Side-chain swaps in a minibinder against a Bacillaceae thermal regulator

The target was the lineage-specific thermal regulator protein of Bacillaceae.

Target sequence: MMDERLKRLKHSLDETALGRLRFSEEKMETVINHIRKQEGERDIDVLLVVFQLLVYKKNGHHLTQQLRVRGITRFDGEEGRLYLLLHKLENQSYLSSSWESDVKYYRLTPKGQRLLKKYETTPGTKKTLFQPLLESVIHV

Starting binder: SDDERNRAFLRRLFGHLVDRFERSGASPEDVDALLDAIEDFIRTGDPAALHRMLDVLEARNADNPEVRKAIFLYRLAFRQ

This is the structural model for those sequences.
């Protein structure tokens, strides 16, 4: 319901007369950059949880469920977005996949485990460790 | 056109604001109130009621930094 209401609201904006309300290009860019920063901070947390959950192999369905348990519901009903993220992480060798009885499983590679271990030994480096990965795998 | 750019900007800003409220655990009632105020702005072209509603919602969510960060960006956009 919320996603549908928001979509209709955004569509209605295409027909709205703004009157005298104007935003300078500089102000729009400033605000959009802050939006991207706020979104990127949350996306880093999602990446961290995905790494933590894939220390032990999981299929995509189980991963989605476990993300939900951790309060991450962005993939509910949109599992294709999760598989896109997993594919990008696999392409960069942070994850590997395997098949068991026609079910595809994912898990951290040694490269992925090293990144997670760096965070675990120096937690204040979360942004430093995961921001470059976020920029390479999550399209915004 | 400038109007198209301003509309695209507002879509991005309102989308972010609603997403932050919902994903940070603001109550469904507060999310609905936010959406109602945005719809009022779209219908009337006047953001005055939306400004007032955001003051109410900020107070109701004072212990929620994600809500406050999103409202800050709204105010930055509408600051004269």
């Amino acid at each position: 319901m919320m996603d549908e209401r928001l979509k209709r609201l955004k569509h209605s904006l295409d027909e709205t007369a703004l009157g005298r309300l104007r935003f300078s290009e500089e102000k729009m860019e400033t605000v959009i950059n802050h939006i991207r920063k706020q979104e990127g901070e949350r996306d880093i947390d999602v990446l961290l949880v995905v790494f933590q959950l894939l220390v032990y192999k999981k299929n995509g369905h189980h991963l989605t469920q476990q993300l939900r348990v951790r309060g991450i519901t962005r993939f509910d009903g949109e599992e294709g977005r999760l598989y896109l993220l997993l594919h990008k992480l696999e392409n960069q060798s942070y994850l590997s996949s395997s098949w068991e009885s026609d079910v595809k499983y994912y898990r951290l590679t040694p490269k992925g485990q090293r990144l997670l271990k760096k965070y675990e030994t120096t937690p204040g480096t979360k942004k430093t460790l995961f921001q470059p990965l976020l920029e390479s795998v999550i399209h915004v | 056109s400038d109007d198209e750019r301003n509309r695209a900007f507002l879509r991005r800003l309102f989308g972010h604001l609603v997403d932050r409220f919902e994903r940070s655990g603001a109550s469904p009632e507060d999310v609905d109130a936010l959406l109602d105020a945005i719809e009022d702005f779209i219908r009337t072209g006047d953001p005055a009621a939306l400004h007032r509603m955001l003051d109410v919602l900020e107070a109701r969510n004072a212990d929620n930094p994600e809500v406050r960060k999103a409202i800050f960006l709204y105010r930055l956009a509408f600051r004269q």

All structures and binding outcomes described here were computed, and none was measured.

The first mutant combined F9L, L35E, K69S and L73T, and the predicted call was far worse. No reliable complex emerged, so the starting binder remained the working design. Its Phe9, in helix 1, had rested against target Phe23, Met28, Val31 and Ile32, and its Leu35, in helix 2, against Met2, Arg5 and Leu9. In helix 4, Lys69 had paired with target Glu41 and Leu73 had touched Ile35. Smaller or more polar replacements probably suited this largely hydrophobic surface poorly.

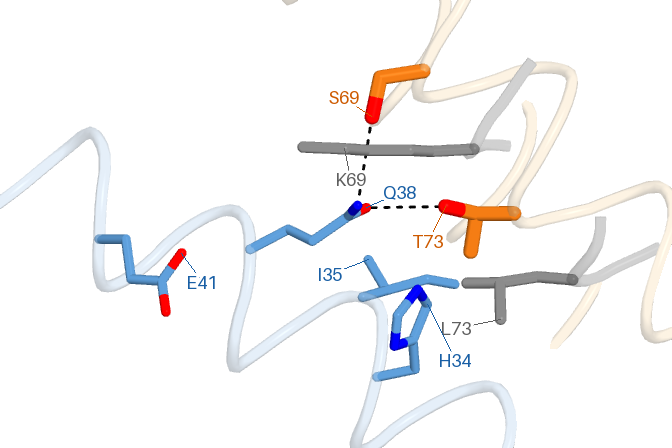
L73T and K69S near target His34, Ile35, Gln38 and Glu41, with old side chains gray, new ones orange and target residues blue. In every panel, a dashed line is a polar contact in that particular model; the text follows the consensus of the predictions, so the two can differ.

All told, the R7Q, R12A, E22D and F78L mutant was predicted to bind more weakly. In helix 1, binder Gln7 reached target Asp14 but lacked the arginine's contacts with Thr16 and Leu18, while Ala12 gave up a salt bridge to Glu39. Binder Asp22 and Leu78 kept their predecessors' packing partners, leaving the lost arginines as plausible causes.

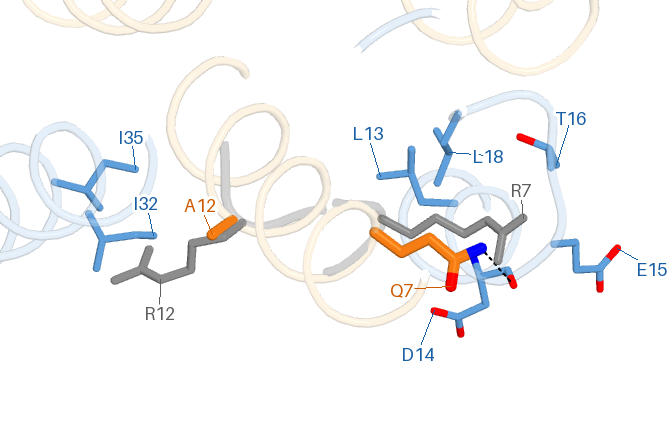
R7Q and R12A near target Leu13, Asp14, Thr16, Leu18 and Ile35.

The F9G, L13F, V18T and E39I mutant lost predicted affinity. Binder Gly9 made no stable contact, and Phe13 took over the vacated hydrophobic patch in a shifted pose. Binder Thr18 moved from target Leu6 to Met2, and Ile39 could not keep the salt bridge to Arg5. The relocated ring evidently did not offset the other changes.

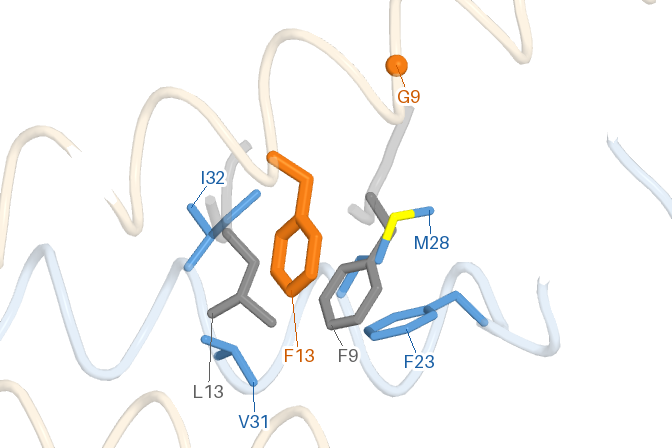
L13F and F9G near target Phe23, Met28, Val31 and Ile32, with the old binder laid onto the new pose.

With F9Y, L10F, R11K and K69L, the modelled interaction was severely undermined. Binder Tyr9 left target Val31 and Ile32 for Ser24 and Glu25, perhaps because its hydroxyl was unwelcome in a nonpolar site. Binder Phe10 added contact with Leu18 and Lys11 still paired with Asp14, but Leu69 lost the bridge to Glu41.

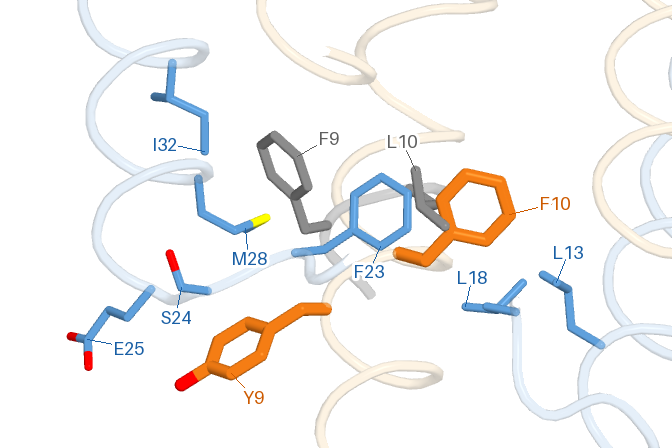
F9Y and L10F near target Leu13, Leu18, Phe23, Ser24, Glu25 and Met28.

For N6D, R7A, H16L and R20K, the predicted call was far worse. No dependable pose was found. Binder Asn6 and Arg7 had hydrogen-bonded to the backbone of the target loop spanning Thr16 to Phe23, while His16 and Arg20 had bonded to Gln38. Both ends of helix 1 were thus altered together, and no single swap could be blamed.

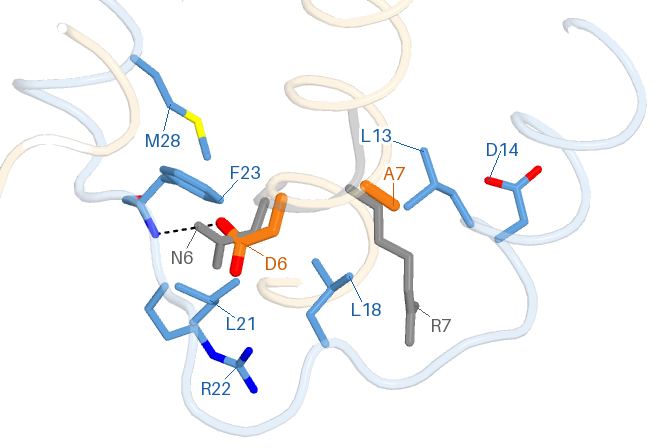
N6D and R7A near target Asp14, Leu18, Arg22 and Phe23.

Overall, the F9L, R23W, I38F and L73Y mutant was expected to bind much more weakly. It yielded no credible complex. Besides losing the Phe9 ring, the binder gained bulky aromatics at Arg23, beside target Arg42, at Ile38, which had only grazed Leu9, and at Leu73, against His34, Ile35 and Gln38. Crowding was a possible explanation.

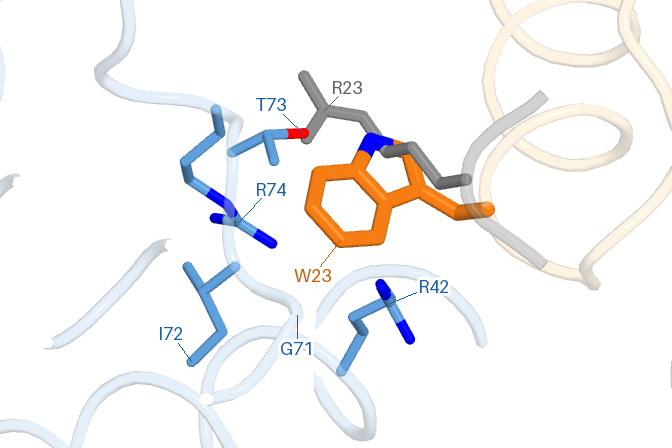
R23W near target Arg42 and Arg74, with the mutant laid onto the earlier design's pose.

The R7G, H16N, L35D and F78V mutant lost much of its predicted affinity. Its placement was again uncertain. Glycine removed the side chain that had reached the target loop and can destabilize a helix. The other swaps shrank binder residues that had covered target Ile35, Leu9 and, in the case of Phe78, Leu21 and Phe23.

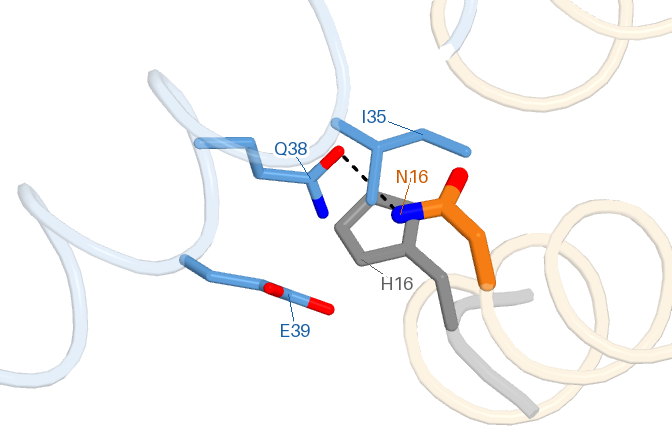
H16N near target Ile35, Gln38 and Glu39.

With R11K, R12H, E22A and A77S, the modelled interaction was essentially undisturbed, and the working design was retained. Binder Lys11 preserved the bridge to target Asp14. Binder His12 lost the bridge to Glu39 but also escaped repulsion from Arg36, changes that may have cancelled. Ala22 and Ser77 of the binder hardly met the target.

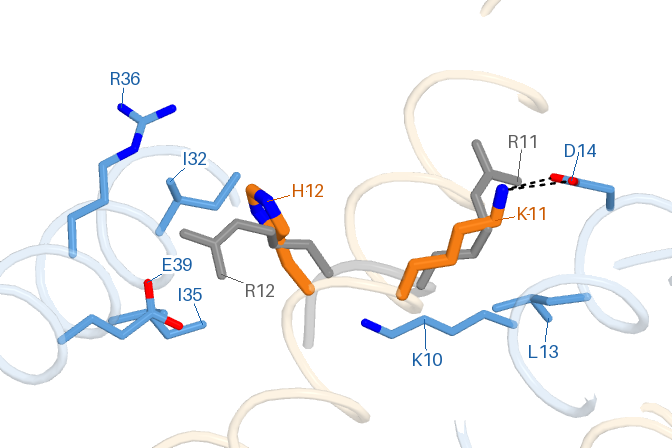
R11K and R12H near target Lys10, Asp14, Ile35, Arg36 and Glu39.

For N6M, R11Q, E22G and L35Y, the predicted call was no appreciable difference, and none was adopted. Binder Met6 kept its packing on the target loop without the backbone hydrogen bond, Gln11 hydrogen-bonded to Asp14 in place of the salt bridge, and Gly22 largely released Met2. Binder Tyr35 added backbone bonds to Met2 and Leu6, possibly compensating.

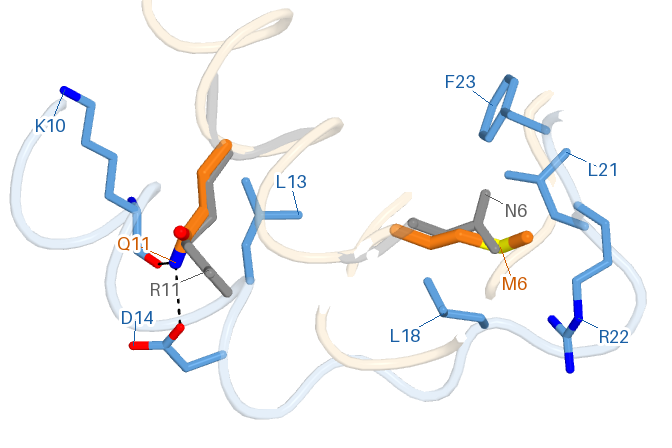
N6M and R11Q near target Lys10, Asp14, Leu18, Arg22 and Phe23.

All told, the N6L, V18Y, I38Y and A77Q mutant was predicted to bind far more weakly. No trustworthy pose emerged. Binder Leu6 lacked a polar side chain for the target loop, although methionine had been tolerated there. The larger residues at binder positions 18, 38 and 77, formerly near target Leu6, Leu9 and Val31 respectively, may have obstructed docking or folding.

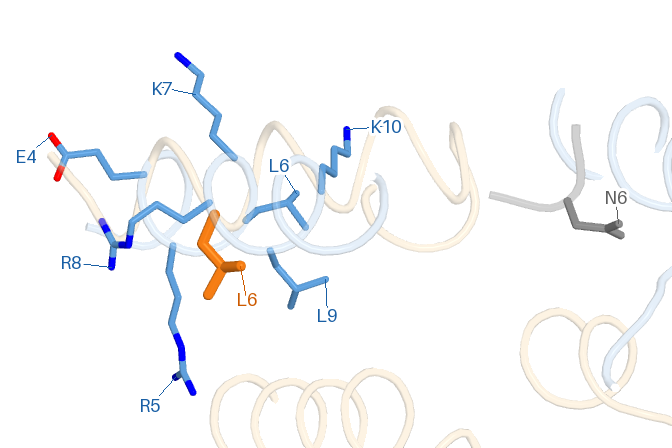
N6L with target Glu4 to Lys10, the mutant laid onto the earlier design's pose.

The N6D, H16F, K69R and L73I mutant gained predicted affinity and became the working design. Binder Asp6 kept the backbone bond to target Phe23 and added a salt bridge to Arg22. Binder Phe16 exchanged hydrogen bonds for ring packing along Ile35, Gln38 and Glu39. In helix 4, Arg69 lay against Gln38 without bridging to Glu41, and Ile73 held His34 and Gln38. The new charge pair and hydrophobic cover were plausible contributors, though N6D had earlier appeared in a much poorer combination.

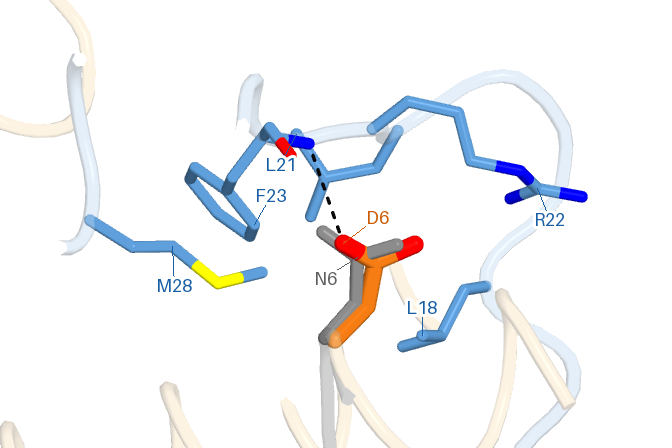
N6D near target Leu18, Leu21, Arg22, Phe23 and Met28.

With R5E, R11E, F14W and V18I, the modelled interaction was weakened. The charge reversals in helix 1 cost binder position 5 its bridge to target Glu25 and position 11 its bridge to Asp14, although Glu11 paired with Lys10 instead. Binder Trp14 added contact with Leu9, while Ile18 left Leu6. Poorer charge matching may have outweighed the extra packing.

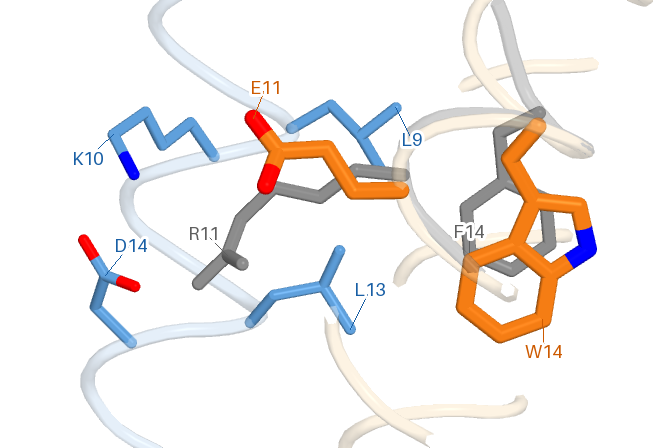
R11E and F14W near target Leu9, Lys10, Leu13 and Asp14.

For D6N, S24G, R69K and I73L, the predicted call was worse. Binder Asn6 lost the bridge to target Arg22, Lys69 scarcely reached Gln38, and Leu73 shifted toward Val31 and Ile35. Because Phe16 remained, the reverted swaps had probably shared in the earlier gain. However, Gly24, though it made no stable target contact, might also have loosened helix 1.

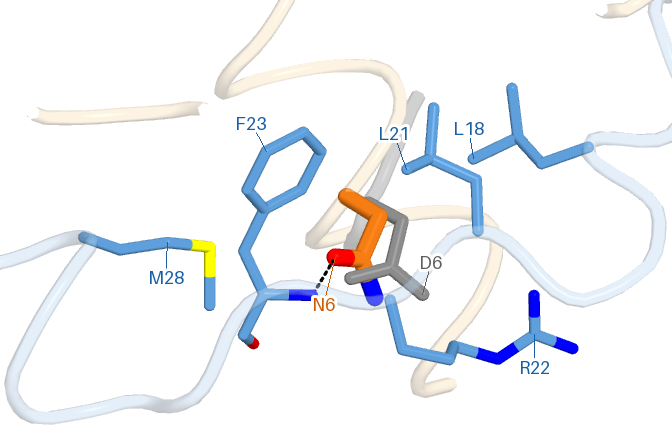
D6N near target Leu18, Leu21, Arg22, Phe23 and Met28.

Taken together, D19E, R23E, I42L and A77I gave a mutant expected to bind more weakly. Binder Asp19 had paired with target Arg42, whereas Glu19 sat near the like-charged Glu39. Binder Glu23 removed repulsion from Arg42 but formed no bridge, and Leu42, in helix 2, lost packing on Leu9 and a backbone bond to Thr16. Added hydrophobic contact from binder Ile77 was apparently insufficient.

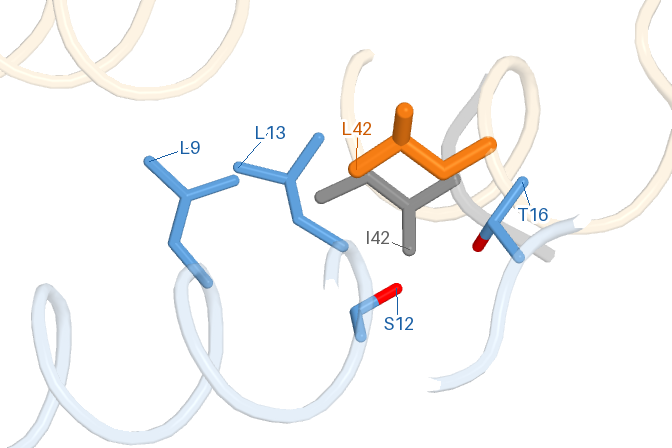
I42L near target Leu9, Ser12, Leu13 and Thr16.

The F9L, D19F, R20Y and L76M mutant suffered a large loss of predicted affinity. Binder Leu9 touched target Phe23 and Met28 but fell short of Val31 and Ile32, suggesting that it underfilled the site. Binder Phe19 forfeited the bridge to Arg42, Tyr20 lay against Gln38, and Met76 moved from His34 to Thr30.

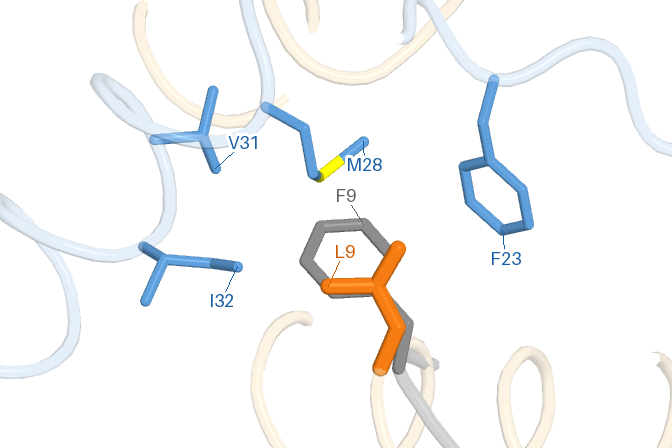
F9L near target Phe23, Met28, Val31 and Ile32.

With D2P, D3E, R11K and F41A, the modelled interaction was reinforced, and this mutant became the working design. Binder Lys11 kept the bridge to target Asp14 and added packing on Leu13. Binder Ala41 largely released Leu21, which Leu10 now touched. At the start of helix 1, Pro2 and Glu3 only brushed the target, and the bridge from position 3 to Arg22 disappeared. These contacts did not clearly explain the gain.

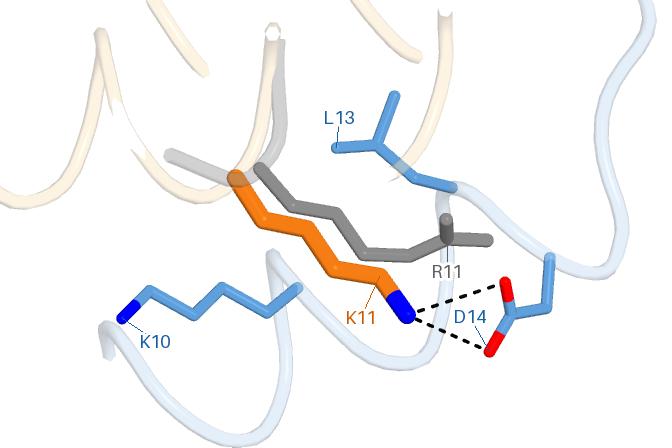
R11K near target Lys10, Leu13 and Asp14.

For R7Y, F16L, E22K and R23I, the predicted call was far worse. Binder Tyr7 touched only target Asp14, losing the arginine's backbone bonds to Leu13 and Thr16, and Leu16 kept Ile35 but not Gln38. These losses probably outweighed a new bridge from binder Lys22 to target Asp3 and the relief of repulsion between position 23 and Arg42.

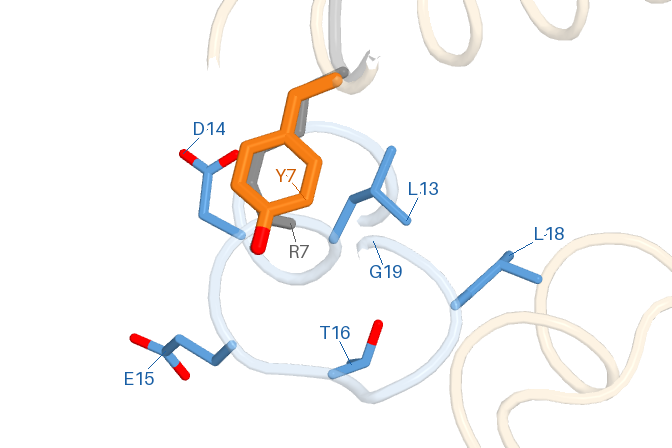
R7Y near target Leu13, Asp14, Thr16 and Leu18.

The best design carried D2P, D3E, N6D, R11K, H16F, F41A, K69R and L73I. It was predicted, with a confidently modelled interface, to bind far better than the starting binder.

Final binder: SPEERDRAFLKRLFGFLVDRFERSGASPEDVDALLDAIEDAIRTGDPAALHRMLDVLEARNADNPEVRRAIFIYRLAFRQ

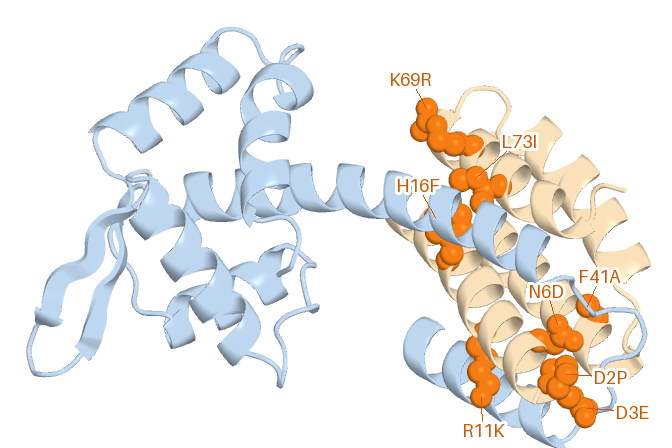
The whole final complex, with the target pale blue, the binder pale orange and side chains that differ from the start as orange spheres.

Since swaps were always made in groups, the preference at each position remained an inference. The predictions favored an interface carried mainly by binder helix 1, with Phe9 filling the hydrophobic patch of target Phe23, Met28, Val31 and Ile32, and Arg7 bonding to the backbone at Leu13 and Thr16. Every mutant that replaced either residue fared worse. They also favored a phenyl ring at binder position 16 over target Ile35 and Gln38, aspartate at 6 facing Arg22, arginine at 5 facing Glu25, and a positive or neutral polar side chain at 11 facing Asp14. The best design supported these with hydrophobic residues: Leu10 and Phe78 on target Leu21 and Phe23, Ile42 on Leu9 and Leu13, and Ile73 on His34. The predictions disfavored combinations that put acids at binder positions 5, 11 or 35, aromatics at 38, or leucine or asparagine at 16.